Scientist: The target is the serine/threonine-protein kinase RsbW from Nocardioides scoriae: MTSTSVVTPEGPTVSNRPDVELRLPAESAYVAVLRMTTAGLAARLDFTLDDIEDLRMAVGEACALVLEHASARGDLRASFDLSDGSIRVSISADSEPGSEPDSDSFGWQVLTALTSDVRTHREGALLWVSFTVRSSITA

The starting nanobody, numbered sequentially along its chain, is: EVQLVESGGGLVQAGESLRLSCAASGSVISIASAGWYRQPPGKQREGVAAIFRSGTLVYAESVKGRFAISKANAKNTVYLQMNSLRPEDTAVYYCKVDVGGRQYWGQGTQVTVSS

Here is the predicted structure of the unmutated complex.
Amino acid sequence: MTSTSVVTPEGPTVSNRPDVELRLPAESAYVAVLRMTTAGLAARLDFTLDDIEDLRMAVGEACALVLEHASARGDLRASFDLSDGSIRVSISADSEPGSEPDSDSFGWQVLTALTSDVRTHREGALLWVSFTVRSSITA
Amino acid sequence: EVQLVESGGGLVQAGESLRLSCAASGSVISIASAGWYRQPPGKQREGVAAIFRSGTLVYAESVKGRFAISKANAKNTVYLQMNSLRPEDTAVYYCKVDVGGRQYWGQGTQVTVSS
Repeated sequence: MTSTSVVTPEGPTVSNRPDVELRLPAESAYVAVLRMTTAGLAARLDFTLDDIEDLRMAVGEACALVLEHASARGDLRASFDLSDGSIRVSISADSEPGSEPDSDSFGWQVLTALTSDVRTHREGALLWVSFTVRSSITA
Repeated sequence: EVQLVESGGGLVQAGESLRLSCAASGSVISIASAGWYRQPPGKQREGVAAIFRSGTLVYAESVKGRFAISKANAKNTVYLQMNSLRPEDTAVYYCKVDVGGRQYWGQGTQVTVSS
């Protein structure tokens, strides 16, 4: 059974509902709010200060990726699934049709270096980027 | 408190090399990750190279094969070796260092590459 956010639709179960959701204007000014919330959630998961900084950097890069081609008045959305020692973050924005994250960009490479299981997909007009960060503390 | 001092910038001709250094001082136990960013004239700051806690290296496409980032934790110093410099590499270069969950930036060093 996969634990990832794949393009395949899941059945009508509540197990797909994230632990935390945010909806913000799709503007760079609101990325700071998302980074603050992410850090607060990670602090509850026994992440080290360095783990939290890695996570904050990853969120910033993921936001930049979805916002690069964002529609002028869409939403920036984030969802968080919390597990023992890990957090999965999914970030989306309404994007121009046919746009894709640049997998050769510096930001993409930073995201993949700091996180695991980086995925992208489109859902209608929404471009999603998701990733997992695990605590460096072994439980 | 951590302070960063960049050095090694200057004026060089295209094709030459420079080595930038970024020395961290103050309450530094170890550098978790580090990076170099640059701001070309009239443009926004952009990422150049990064080294992460895992040892993983990341480079901007425009500098791959020409630039090399490294760190010497015993000296709390981060380096950027810049080879085969081009006029488009002209920028103010900033180091960024992550220590103890905090991000610190240097004040910048000018690199100018003439044709």

Colleague: Every structure and every effect on binding here is computed rather than measured.

Scientist: What does G101V do in the binder's CDR3?

Colleague: It ranks about level with the starting design, which remains the reference. Gly101 only grazes the target, whereas Val101 and its neighbor Gly100 form backbone hydrogen bonds to target Arg56. Binder Asp98 also loses its like-charge proximity to target Glu53. These changes look helpful but bring no net gain.

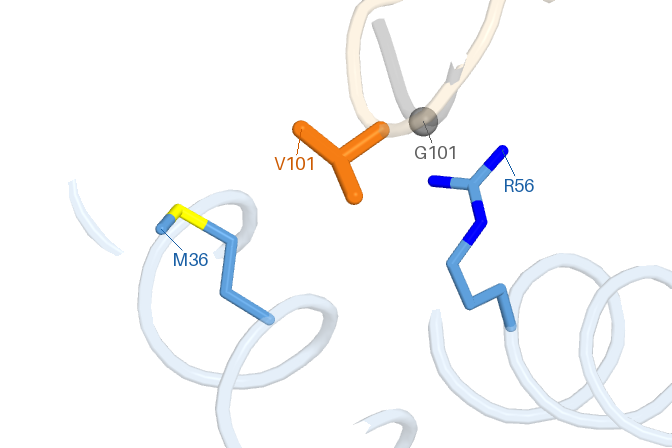
G101V near target Met36 and Arg56, with the old side chain in gray, the new one in orange and target residues in blue. The close-ups each come from a single predicted structure, whose polar contacts are dashed; the discussion ignores those that don't recur across predictions.

Scientist: And R53N, in CDR2?

Colleague: The calculation has no real preference, so the reference stays. Binder Arg53 lies against target Asp50 and forms salt bridges with Asp51 and Asp54. Asn53 instead rests on target Glu53 and makes a backbone hydrogen bond to Asp54. Binder Ser54 also gains hydrogen bonds to target Asp54, and binder Thr56 meets target Leu114. Neutral contacts can apparently stand in for the salt bridges on this acidic patch.

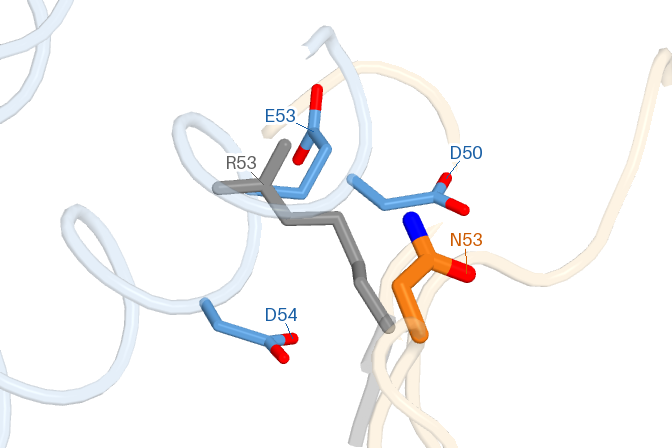
R53N beside target Asp50, Glu53 and Asp54.

Scientist: What about F52R in CDR2 together with D98N in CDR3?

Colleague: That candidate ranks far worse and is dropped. In the reference, binder Phe52 sits against target Val110, Ala113 and Leu114, while binder Asp98 is near target Glu53. The variant has no reliably predicted binding arrangement, so its contacts cannot be read. Placing a charge on that hydrophobic surface could be costly, but this pair alone cannot assign the blame.

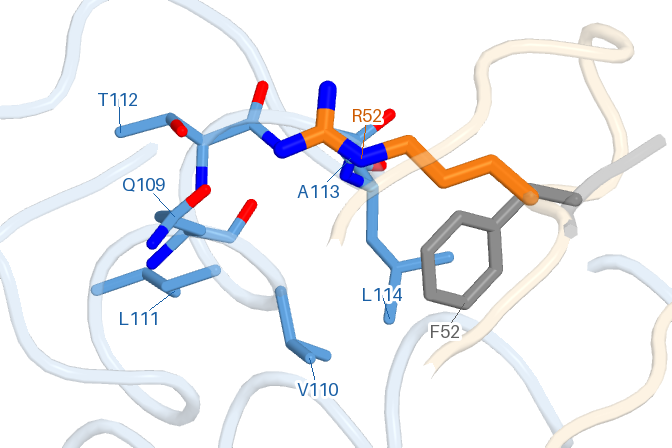
F52R laid onto the earlier pose, with target residues Gln109 through Leu114.

Scientist: How does I31S fare in CDR1?

Colleague: It is expected to enhance affinity and becomes the reference. Neither isoleucine nor serine holds a consistent contact with the target here. The gains appear in CDR2, where Arg53 meets target Glu53, Ser54 hydrogen-bonds to target Asp54, and Thr56 reaches target Leu114. A smaller, polar residue may let the neighboring loop settle differently, though R53N gained similar contacts without benefit.

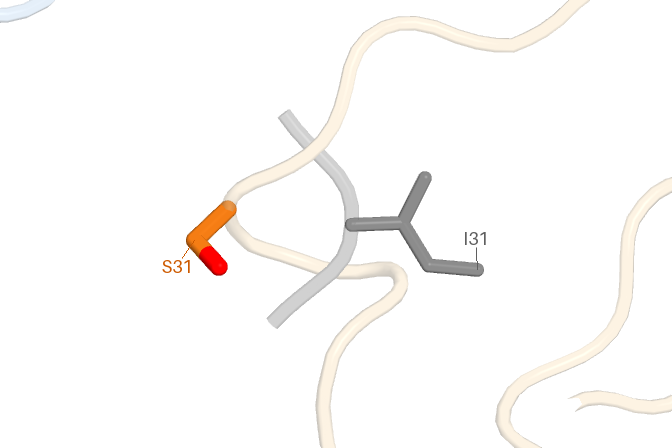
I31S, with no target residue close enough to be drawn.

Scientist: What happens with D98N alone on that reference?

Colleague: Predicted affinity is essentially unchanged, and Asp98 is kept. In this reference it forms a salt bridge with target Arg35 and touches Met57, but also sits near the like-charged Glu53. Asn98 gives up the bridge, keeps the Met57 contact and hydrogen-bonds to Glu53, while several CDR2 contacts rearrange. Losing both an attraction and a repulsion plausibly evens out. This tolerance points toward F52R as the problem in the earlier pair, although the background differs.

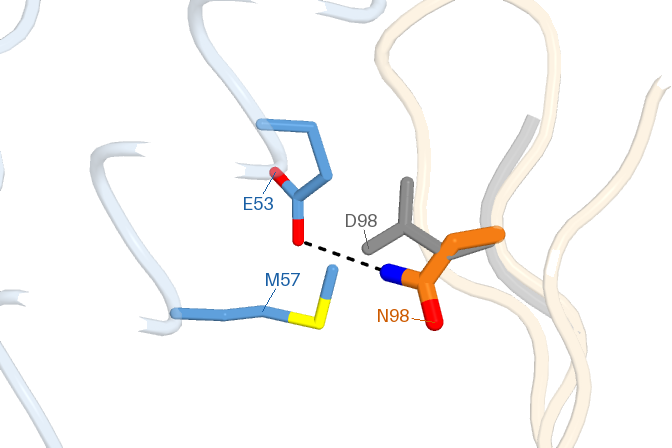
D98N with target Glu53 and Met57.

Scientist: What does S54T do in CDR2?

Colleague: The calculation disfavors it, so serine stays. Binder Ser54 hydrogen-bonds to target Asp54, but Thr54 makes no lasting contact, and binder Thr56 loses target Leu114. Threonine still has a hydroxyl, so its extra methyl may interfere with positioning that group or the surrounding loop.

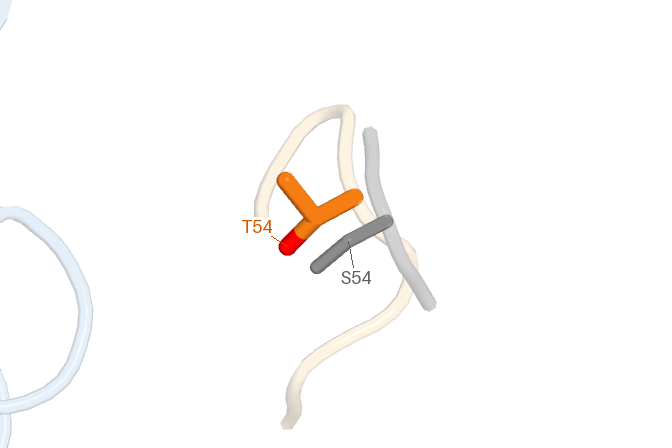
S54T, with no target residue close enough to be drawn.

Scientist: And V99A, in CDR3?

Colleague: It performs about the same in silico and is not adopted. Neither valine nor alanine engages the target consistently, so trimming this side chain seems to take little from the interface.

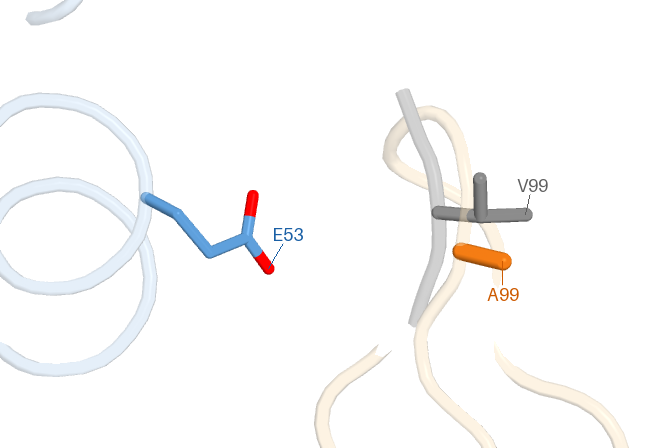
V99A near target Glu53.

Scientist: What about Y59A, in CDR2?

Colleague: Again the ranking hardly moves, and the reference stands. Binder Tyr59 only brushes target Phe106 and Gln109, while Ala59 makes a backbone hydrogen bond to Gln109. That bond needs no particular side chain, and the aromatic ring appears dispensable.

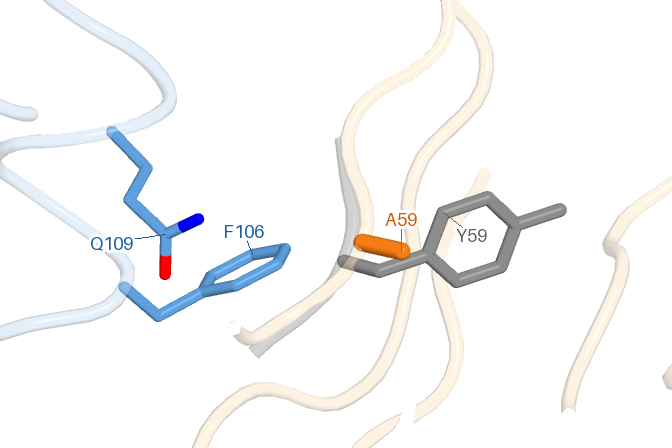
Y59A beside target Phe106 and Gln109.

Scientist: How does R53A compare?

Colleague: It outperforms the reference in silico and takes its place, joining I31S. Binder Arg53 lies against target Asp50 and Glu53, with a salt bridge to Asp50. Ala53 still touches both, and although the bridge is gone, the backbones of Ala53 and Ser54 now hydrogen-bond to target Asp54. A methyl group may let the loop fit snugly against the helix. An exposed salt bridge can also be worth little once the costs of shedding water and immobilizing a long side chain are paid.

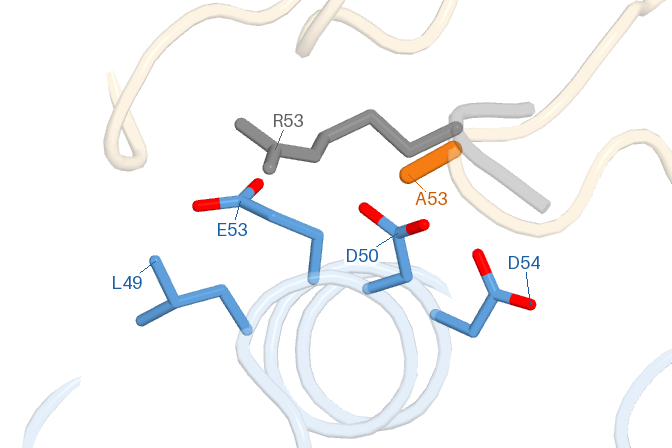
R53A with target Leu49, Asp50, Glu53 and Asp54.

Scientist: Then what does A53K do?

Colleague: It is expected to reduce affinity sharply, so alanine remains. Lys53 keeps the contact with target Glu53 but loses both Asp50 and the backbone hydrogen bond to Asp54. Binder Ser33 also parts from target Met57. Despite the surrounding acids, lysine forms no salt bridge, so it seems to add bulk without a compensating interaction.

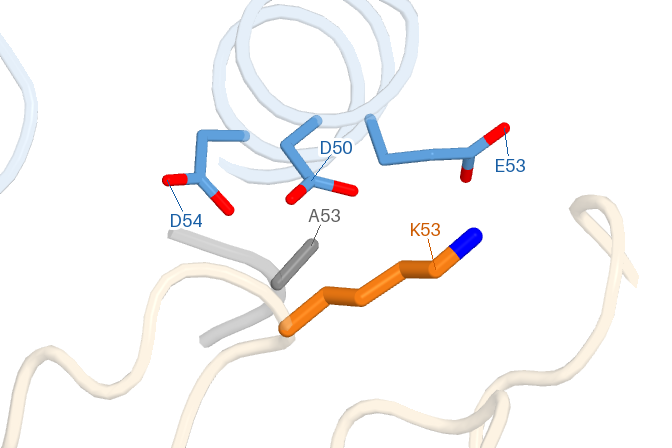
A53K beside target Asp50, Glu53 and Asp54.

Scientist: What about F52L?

Colleague: This candidate ranks far below the reference and is set aside. Binder Phe52 now spans target Met57, Val110 and Leu114. Leu52 keeps Met57 and Leu114 and touches Asp54, but misses Val110. Binder Ser33 and Asp98 lose target Met57, and binder Thr56 loses target Leu114. New contacts elsewhere, including hydrogen bonds from binder Tyr37 to target Glu61 and binder Lys64 to target Gln109, do not compensate. Hydrophobicity alone seems insufficient, and the ring's broad, flat shape probably matters.

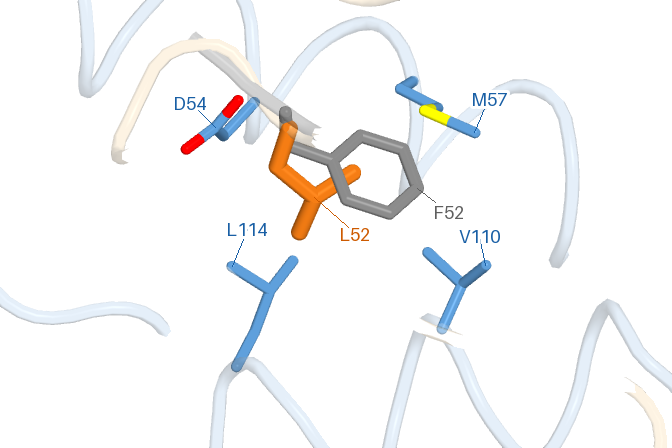
F52L with target Asp54, Met57, Val110 and Leu114.

Scientist: And F52Y combined with G100N in CDR3?

Colleague: Together they rank about even with the reference, which is retained. Binder Tyr52 covers target Met57, Val110 and Leu114 just as phenylalanine does, consistent with a need for a ring. Binder Gly100 grazes target Glu53 and Arg56, and Asn100 grazes only Arg56.

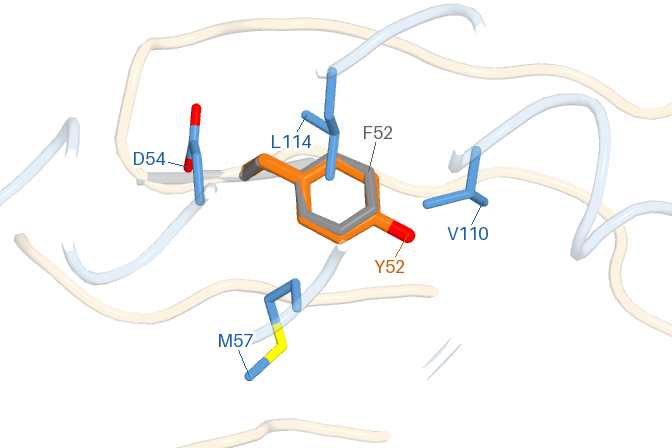
F52Y with target Asp54, Met57, Val110 and Leu114.

Scientist: What does G100N do by itself?

Colleague: No appreciable change in affinity is predicted, so glycine stays. Binder Asn100 replaces glycine's glancing contacts with a backbone hydrogen bond to target Glu53, without a net benefit. Since the pair was also level, F52Y appears roughly neutral in that setting.

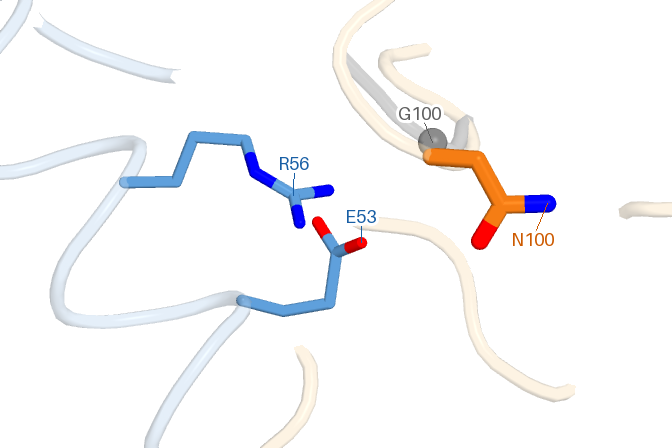
G100N near target Glu53 and Arg56.

Scientist: How about A32G in CDR1 together with F52Y?

Colleague: The calculation favors this candidate, and both replacements enter the reference. Binder Tyr52 keeps the same hydrophobic partners, and neither alanine nor glycine at 32 has a persistent target contact. Binder Gly100 gains a backbone hydrogen bond to target Glu53, while binder Ser33 loses target Met57. Glycine might give CDR1 useful freedom, but A32G is never tested alone, so the gain belongs to the pair.

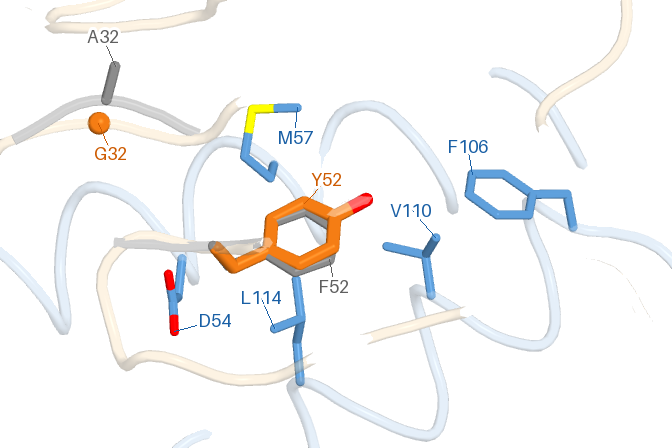
F52Y and A32G, with target Asp54, Met57, Phe106, Val110 and Leu114.

Scientist: What does V58S do in CDR2?

Colleague: It underperforms by a wide margin in silico, and valine is kept. Binder Val58 nestles against target Phe106, Gln109 and Val110, whereas Ser58 reaches only Phe106. The smaller, polar side chain probably leaves this largely nonpolar surface poorly covered.

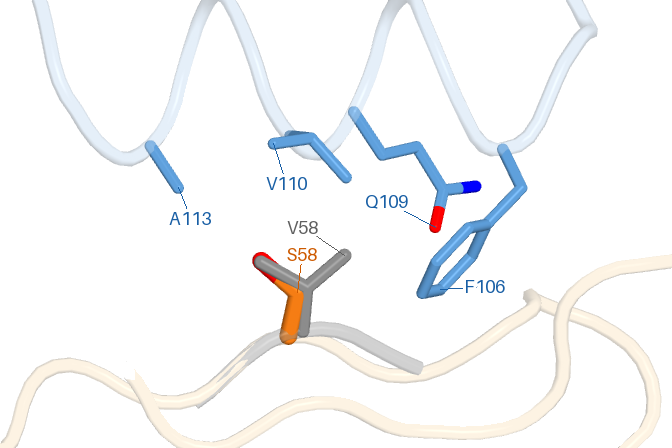
V58S with target Phe106, Gln109, Val110 and Ala113.

Scientist: And S31I with A53R, restoring the starting residues at both positions?

Colleague: That ranks worse, so neither is carried forward. Binder Ser31 lightly touches target Glu53, while Ile31 has no regular contact. Arg53 keeps alanine's contacts and adds salt bridges to target Asp50 and Glu53. Binder Tyr59 gains a backbone hydrogen bond to target Gln109, but binder Gly100 loses its bond to Glu53, and binder Asp98 switches its salt bridge from target Arg35 to Arg56. The loss cannot be divided between the replacements, though it agrees with their earlier separate comparisons. Extra salt bridges do not guarantee a better ranking.

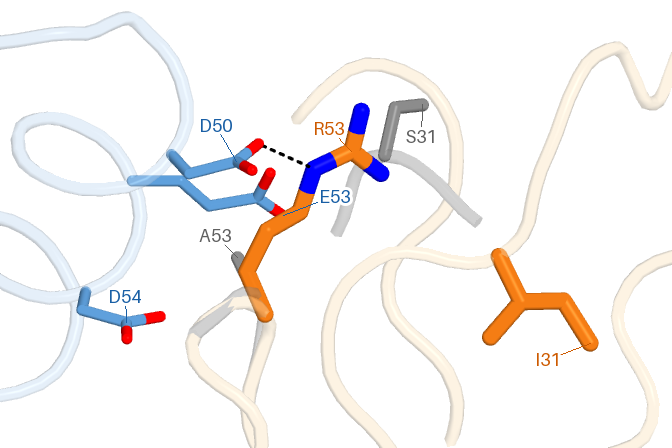
A53R and S31I, with target Asp50, Glu53 and Asp54.

Scientist: Which design is best overall?

Colleague: The one carrying I31S, A32G, F52Y and R53A, which ranks far better than the start and has a confidently predicted interface: EVQLVESGGGLVQAGESLRLSCAASGSVISSGSAGWYRQPPGKQREGVAAIYASGTLVYAESVKGRFAISKANAKNTVYLQMNSLRPEDTAVYYCKVDVGGRQYWGQGTQVTVSS

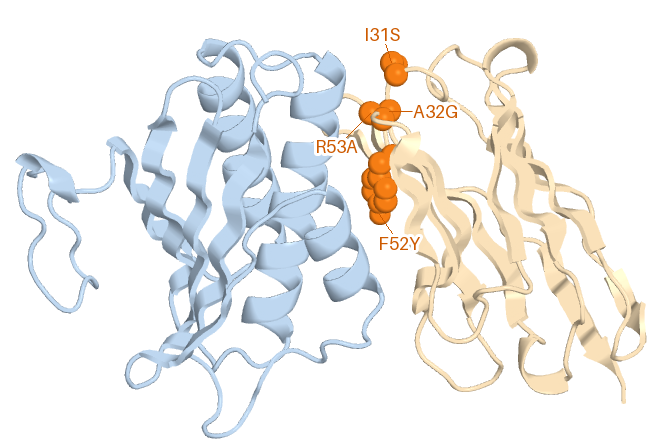
The final complex, with the target in pale blue, the binder in pale orange and side chains that differ from the start as orange spheres.

Scientist: So what does this target want from a binder?

Colleague: The predictions favor nonpolar coverage of its helical surface, chiefly by CDR2. That means an aromatic ring at binder position 52, phenylalanine or tyrosine, against target Met57, Val110 and Leu114, and valine at 58 against Phe106, Gln109 and Val110. Binder Thr56 on target Ala113 and Leu114, and framework Tyr37 on target Phe106, extend this coverage, though neither is varied.

At the acidic patch of target Asp50, Glu53 and Asp54, the calculation prefers small residues and hydrogen bonds, with alanine at binder position 53 and serine at 54. In CDR1 it favors Ser31, and Gly32 in combination with Tyr52. CDR3 contributes Asp98's salt bridge to target Arg35 and Gly100's backbone bond to target Glu53, yet tolerates the single replacements tried at 98 through 101.

The predictions argue against leucine and probably arginine at binder position 52, threonine at 54, serine at 58, and lysine or arginine at 53, however inviting the nearby negative charges look.